# Fitting a helical minibinder to a beetle thioredoxin domain

A protein surface that mixes greasy and charged groups poses an awkward chemical problem. A binder has to shield the nonpolar parts from water while leaving nearby charges either solvated or paired. Our target, a thioredoxin domain-containing protein from darkling beetles (Tenebrionidae), has such a site, with leucine, valine and aromatic side chains lying close to several arginines.

The target sequence is: MDLLQGKCLLNKIKKLIPAEDAMRNKTIIIFFFGAMWCKSPDCKVILQKLKELHKENLRRNMGLEVIYVSSDTSLEDFDTFYKTHGGWFAVPFQDDLAELVVRYSLNTRKVSFSRQLRRVFGITNVPNLIVVKKNGEIITKAGRQEIVEKGLNVLVTWTD

The starting design, a three-helix minibinder of 83 residues, is: SSFTEEELEIIEEILEKLEEILEEAKEKLEDIKEKGEENGDWEDLEAMDEVYDNAEEKMLENQGLSDESVKLFKKYFEELRNQ

Predicted starting complex, target first:
Amino acid sequence: MDLLQGKCLLNKIKKLIPAEDAMRNKTIIIFFFGAMWCKSPDCKVILQKLKELHKENLRRNMGLEVIYVSSDTSLEDFDTFYKTHGGWFAVPFQDDLAELVVRYSLNTRKVSFSRQLRRVFGITNVPNLIVVKKNGEIITKAGRQEIVEKGLNVLVTWTD
Amino acid sequence: SSFTEEELEIIEEILEKLEEILEEAKEKLEDIKEKGEENGDWEDLEAMDEVYDNAEEKMLENQGLSDESVKLFKKYFEELRNQ
């Protein structure tokens, strides 16, 4: 998948892992778009259901992997929220305001990895679950609704 | 170390302008988060992207700076990153 080419992801102990190694033997990617500041009941429900789903995915070796994409604006909020997750990967935190100074100084138009992902998938709110094949084919943009309605049965429908 | 006192003054003025832009953006981001909490509506990601894009546009508009001053700042920033 071109979006992950040359990128690194954080693992659960916050070590940087090349994305190609993190996705080794995985066929499906669940992008979890979220933020610490999302206090709604929906955000809590989605996180809990995704943790249950990922536990069963690992137990059954179904070849799905979760990548968390944060919309938080501080490392403290990113860390606080990510440590409550289910042991999956995350896009490393980038302070988008601080990066503006770097981009101005280097005369580059490169946006952060998180912003690239949100733009590619048209993310306008959190929480969101976007489910794709490793090759980039979109399985569903309605993963948030599907996991609530179908529970663990999404493992069958997303892998079929 | 490789900058004159006059050059450092120009760099400091640029930094002050950038800090003003960043502080305004931070305030707008906090306003967006506060409204999201009140409304339970997370469409605010588009508003957040607008804050980032507007801040970038303000920086790119040169802020009344000469090409020479911008080049000086970029040299300073590169030295800072290599410390």
């Amino acid at each position: 998948m071109d979006l992950l080419q040359g990128k690194c992801l954080l693992n659960k102990i916050k070590k940087l892992i090349p994305a190609e190694d993190a996705m080794r033997n995985k066929t499906i990617i669940i992008f979890f778009f979220g933020a610490m500041w999302c206090k709604s009941p929906d955000c809590k429900v989605i996180l809990q259901k995704l943790k249950e789903l990922h536990k069963e995915n690992l137990r059954r070796n179904m070849g799905l992997e979760v990548i968390y994409v944060s919309s938080d604006t501080s490392l403290e909020d990113f860390d606080t929220f990510y440590k409550t997750h289910g042991g999956w990967f995350a896009v490393p935190f980038q302070d988008d305001l601080a990066e503006l100074v770097v981009r101005y100084s280097l005369n580059t138009r490169k946006v952060s990895f998180s912003r690239q992902l949100r733009r590619v998938f048209g993310i306008t709110n959190v929480p969101n679950l976007i489910v794709v094949k490793k090759n980039g084919e979109i399985i569903t943009k309605a993963g948030r609704q599907e996991i609530v309605e179908k529970g663990l049965n999404v493992l069958v429908t997303w892998t079929d | 170390s490789s900058f004159t006192e006059e050059e450092l003054e120009i760099i400091e003025e640029i930094l002050e302008k950038l800090e003003e832009i960043l502080e305004e953006a931070k305030e707008k981001l906090e306003d967006i988060k506060e409204k999201g909490e009140e409304n339970g509506d997370w469409e605010d990601l588009e508003a957040m992207d607008e804050v980032y894009d507007n801040a970038e546009e303000k920086m790119l508009e040169n802020q009344g700076l000469s090409d020479e001053s911008v080049k000086l700042f970029k040299k300073y920033f590169e030295e800072l990153r290599n410390q």

All structures and binding effects described here are computed predictions, not measurements. A script chooses the mutations, always in the binder, and each mutant is built from and compared with the running best.

## 1. L45H+Y52M

This mutant is predicted to bind worse than the starting design. Both positions lie on helix 2, where L45 rests against the target's W37, I123, T124 and N125, and Y52 against its D96, L97 and R115. Polar histidine may suit that largely nonpolar first pocket poorly, but the mutant has no reliable pose to inspect, and either mutation could be responsible.

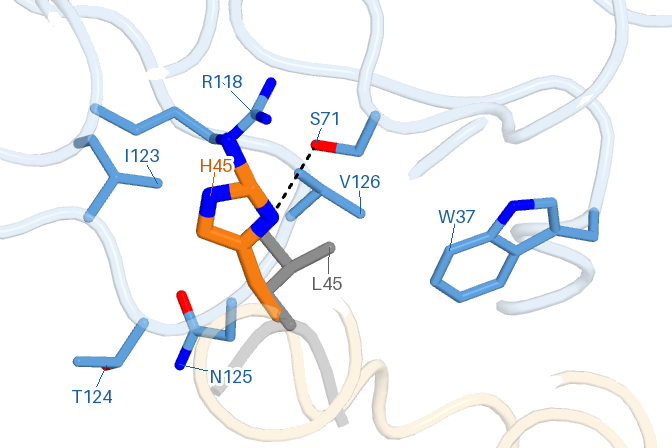
L45H beside target W37 and I123 to V126, with the old side chain gray, the new one orange and target residues blue. Dashes in these pictures mark polar contacts in a single prediction; the text goes by what most predictions agree on, which may be fewer bonds.

## 2. F73K+F77E+R81F

These helix 3 mutations are together predicted to be deleterious. Originally, F73 meets the target's Y104, F77 covers its V102 and S105, and R81 only grazes its V102. The new complex cannot be modelled with confidence. Replacing both rings with charges plausibly removes nonpolar cover that a phenylalanine at the edge cannot restore.

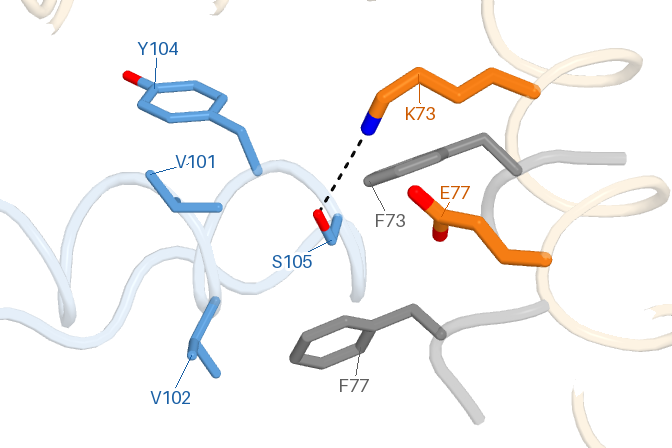
F73K and F77E with target V101, V102, Y104 and S105.

## 3. L18G+A55H

The pair is predicted to weaken binding, and the pose becomes uncertain. L18 on helix 1 normally leans on the target's Y104, while A55 on helix 2 just reaches its L100. Glycine removes a side chain and tends to loosen helices, and histidine may crowd the space alanine occupied.

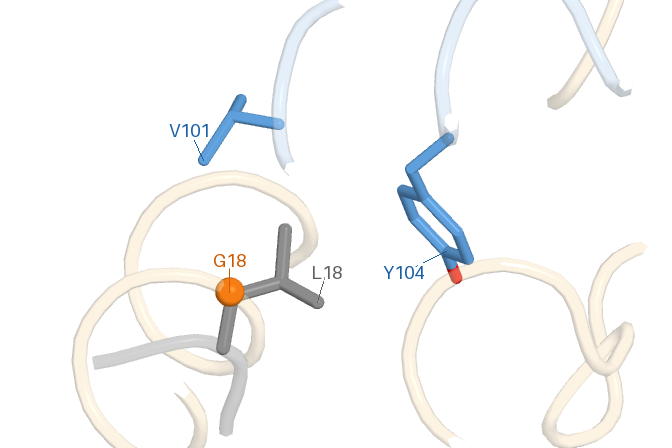
L18G near target V101 and Y104.

## 4. L22E+L29F+D49S

This mutant is expected to be a weaker binder. On helix 1, L22 and L29 both touch the target's L97, with L22 also reaching its V101. On helix 2, D49 forms a salt bridge with the target's R115. No dependable pose emerges, but pushing a carboxylate into a greasy patch and removing one from beside an arginine both look costly.

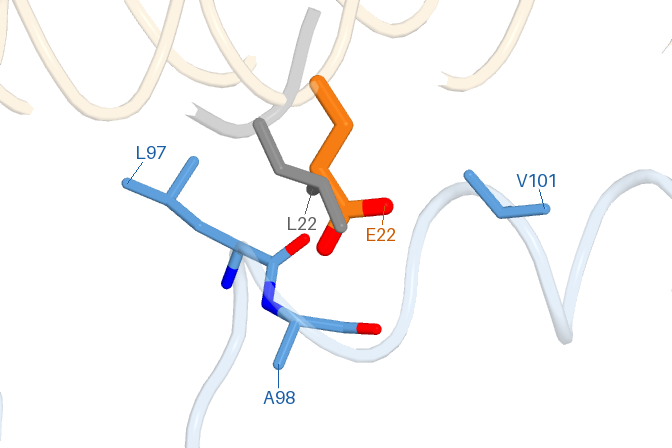
L22E facing target L97, A98 and V101.

## 5. V70N

V70N is predicted to be neutral. The helix 3 valine only brushes the target's Y104, whereas asparagine hydrogen-bonds to it, and binder Q63 also comes into contact with that tyrosine. The new bond may simply replace one with water. The starting design remains the running best.

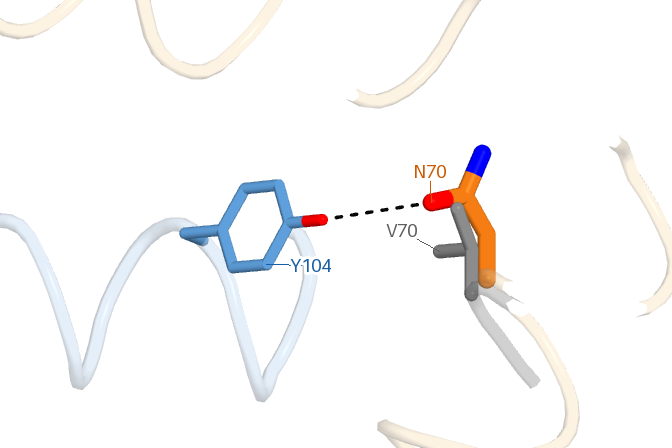
V70N next to target Y104.

## 6. E46Q+F73I

The combination is predicted to be harmless, but brings no gain and is not kept. On helix 2, glutamine gives up the contact E46 made with the target's T124. Isoleucine at 73 still meets the target's Y104, joined by binder F77, and binder E43 picks up target N125. Position 73 apparently needs no aromatic ring to do its job.

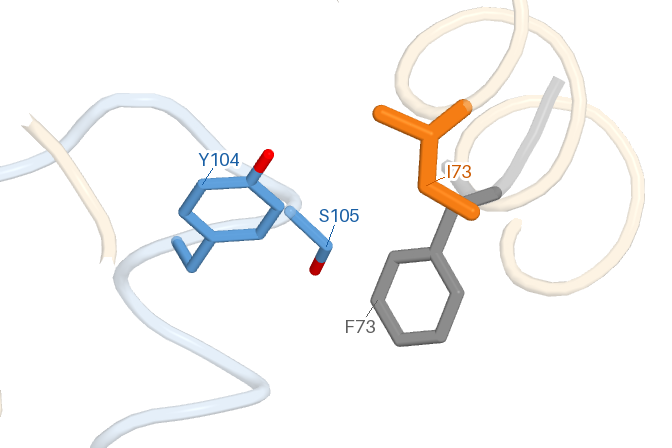
F73I with target Y104 and S105.

## 7. W42E+D49E

This mutant is predicted to bind better and becomes the running best. In the loop before helix 2, W42 lay against the target's W37, C38, S40 and V126. Glutamate instead hydrogen-bonds to target N125 and pairs with target R144, though it sits near the like charge of target D42. At 49, an extra methylene extends the carboxylate's reach from target R115 alone to R118 and R119 as well.

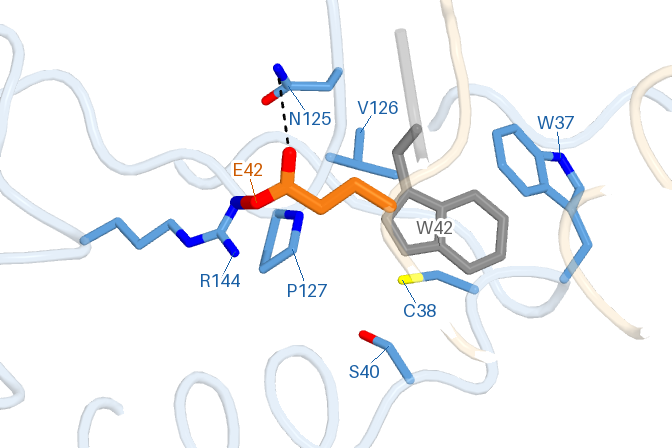
W42E among target W37, C38, S40, N125, V126 and R144.

## 8. E42W

Restoring tryptophan is predicted to be neutral, so the running best keeps E42. The ring settles on the target's W37, C38 and K39, the polar links to its N125 and R144 disappear, and binder M48 loses touch with target W37. Since this mutant retains E49, the previous predicted gain probably comes mainly from D49E.

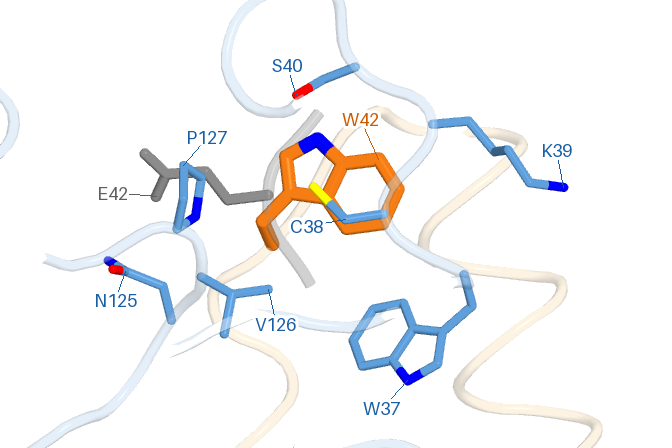
E42W with target W37 to S40 and N125 to P127.

## 9. D41G+K75R

These mutations are predicted to strengthen binding, and both carry forward. Loop residue D41 skims the target's S40, and glycine makes similarly faint contact from target W37 to S40. Position 75 on helix 3 has no persistent target contact with either side chain. The contacts do not explain the gain, though glycine might let the loop bend more comfortably.

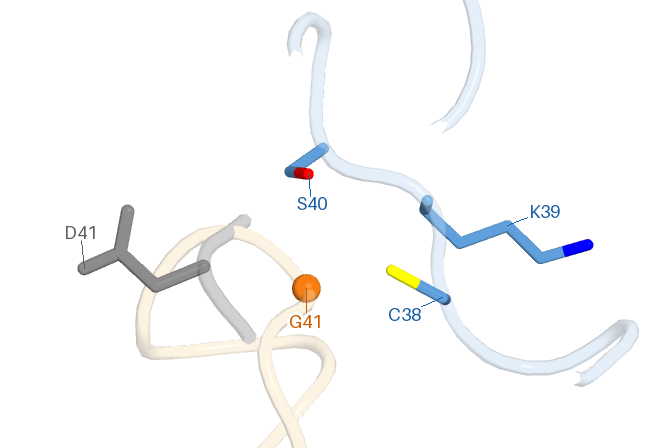
D41G beside target C38, K39 and S40.

## 10. E42D+E49S

This mutant is predicted to bind far worse, with no trustworthy pose. In the running best, E42 pairs with the target's R144, and E49 with its R115 and R119. Aspartate shortens the first side chain, and serine strips the charge from the second. Because 42 tolerates even tryptophan, the missing acid at 49 is the likelier cause.

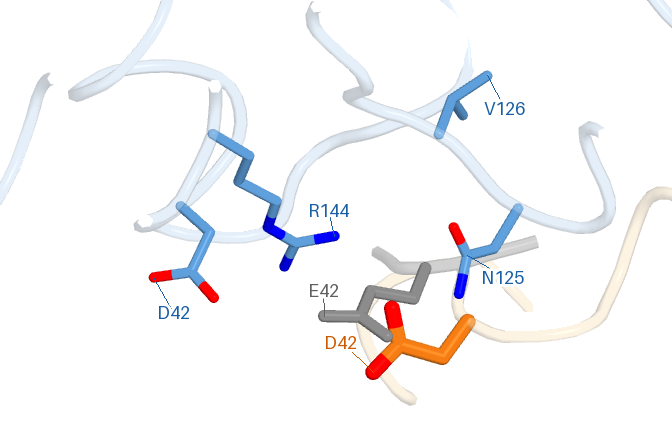
Binder mutation E42D near the target's D42, N125, V126 and R144.

## 11. E56L

E56L is predicted to be beneficial and joins the running best. The helix 2 glutamate touched the target's L100 and formed a salt bridge with its R103. Leucine lies against target L100, R103 and R109. Binder E57 now pairs with target R109 and binder L60 reaches target Y104, while L22, K26 and Y52 lose some contact.

Arginine has a hydrocarbon stem as well as a charged tip. Covering those stems, with an acid next door to meet a tip, may be worth more than the original salt bridge.

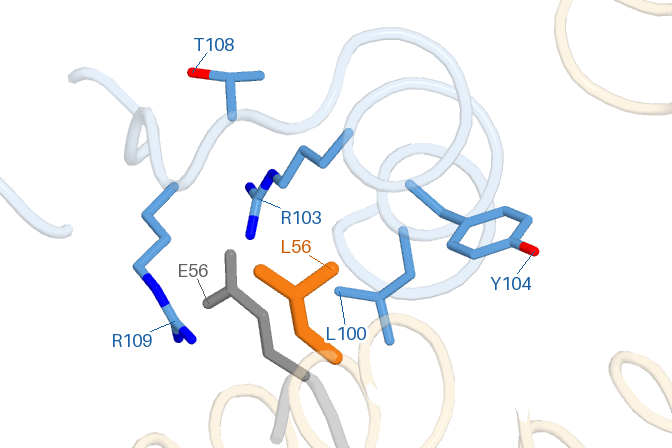
E56L with target L100, R103, Y104 and R109.

## 12. L56E+F77M

This pair is predicted to be harmful and is dropped. E56 regains its salt bridge to the target's R103, but binder E57 and L60 lose their links to target R109 and Y104. M77 touches only target S105, where F77 also covered V101 and V102. Undoing E56L probably accounts for at least part of the loss.

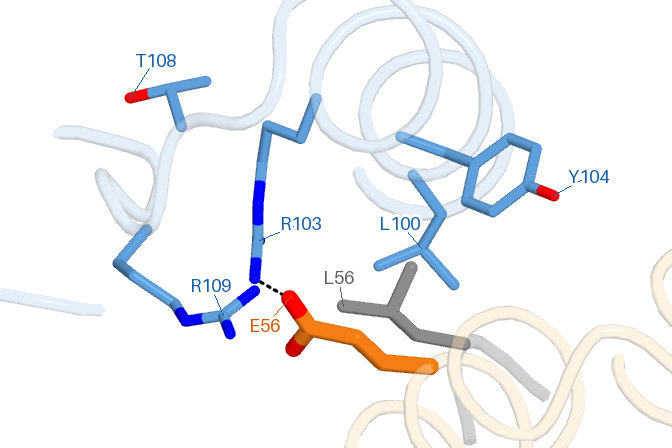
L56E with target L100, R103, Y104 and R109.

## 13. G41F+L60I

This mutant is expected to be a much weaker binder, and its placement is uncertain. G41 passes lightly by the target's W37, N125 and V126, and L60 on helix 2 contacts its Y104 and N107. A bulky ring could obstruct the loop, or beta-branched isoleucine could fit the helix poorly. The two effects cannot be separated.

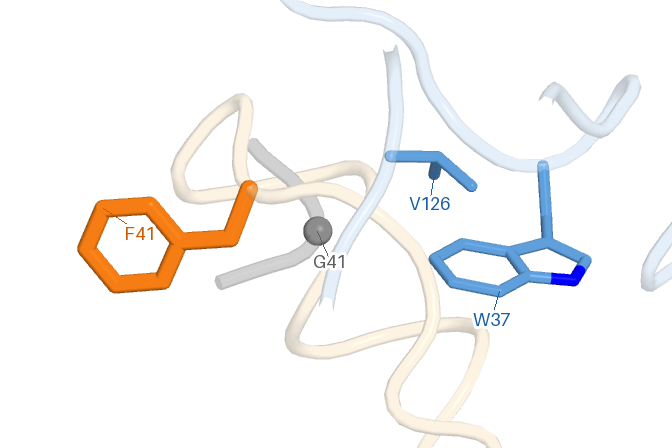
G41F laid onto the earlier design's pose, with target W37 and V126.

## 14. L60F+F77M

Together these are predicted to be helpful, giving a new running best. F60 keeps leucine's contacts with the target's Y104 and N107 and extends to its R109. M77 again touches only target S105. Elsewhere, binder K26, Y52 and M59 gain contact with target L97, R115 and V101, respectively. A broad ring suits tyrosine and arginine neighbours, making L60F a plausible contributor, although it is never tested alone.

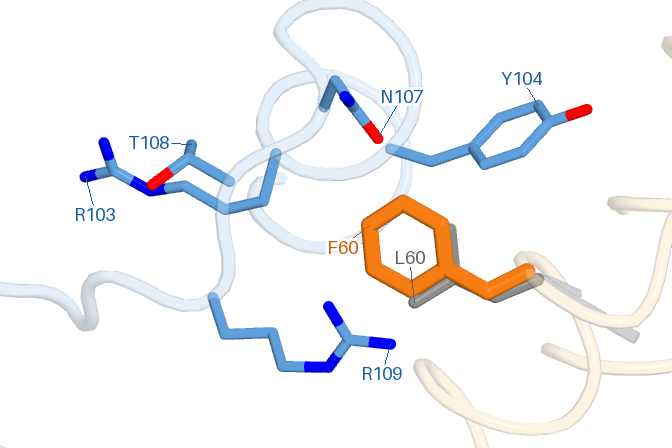
L60F among target R103, Y104, N107 and R109.

## 15. E9K+Y52K+L65F

This mutant is predicted to bind better, and all three mutations stay. Position 9 on helix 1 and loop position 65 make no lasting target contact before or after. K52 keeps the tyrosine's contact with target L97, loses D96 and R115, and approaches the like charge of R118. Binder E49 and D53 lose their salt bridges to target R119.

On helix 1, L18, A25 and L29 gain contact with target V101, L97 and T73, respectively, while K26 leaves L97. That repacking might compensate, but the contacts offer no clear explanation.

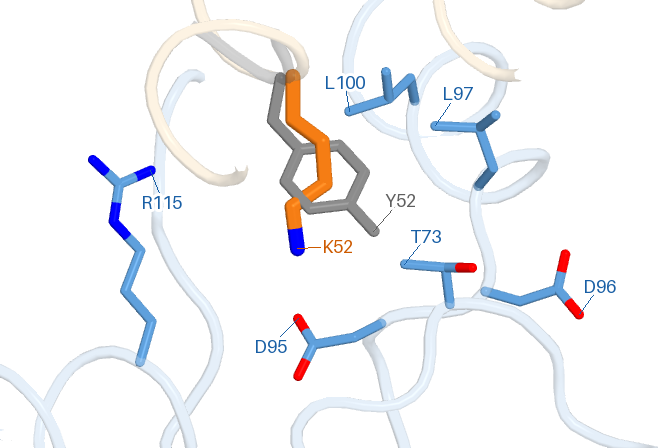
Y52K with target T73, D96, L97, L100 and R115.

## What this target wants

The overall best is mutant 15, which has a confidently modelled interface and is predicted to bind far better than the starting design.

Its sequence is: SSFTEEELKIIEEILEKLEEILEEAKEKLEDIKEKGEENGGEEDLEAMEEVKDNALEKMFENQGFSDESVKLFKRYMEELRNQ

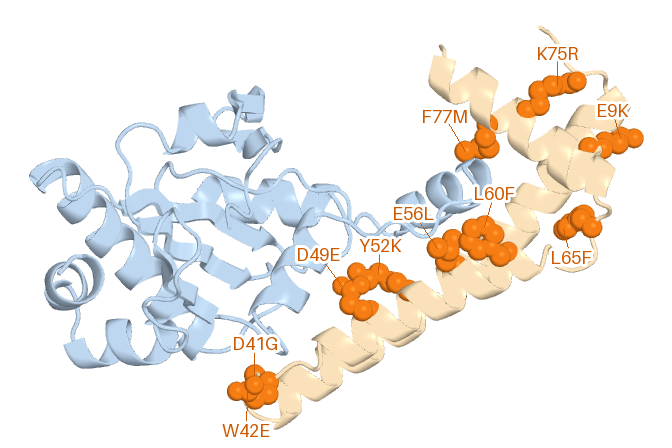
The final complex, with the target pale blue, the binder pale orange and side chains that differ from the start as orange spheres.

The predictions favor nonpolar cover for the target's L97, L100, V101 and Y104, supplied by binder L18, L22, A25, L29, M59 and a hydrophobic residue at 73. Binder L56 and F60 extend that cover toward target R103 and R109. At the other end of helix 2, binder L45 and M48 meet target W37, and L45 adds a backbone hydrogen bond to target T124.

Around this core, the models favor acids that reach the target's arginines: binder E49 for R115 and R118, D53 for R115, and E57 for R109. Binder position 56 is the exception, where leucine is predicted to outperform glutamate despite losing a salt bridge. Binder positions 42 and 70 appear more forgiving.

The predictions argue against charges at binder positions 22, 73 and 77, serine at 49, glycine at 18, histidine at 45 and bulk at 41. Each appears only alongside other mutations, so these are cautions rather than isolated effects.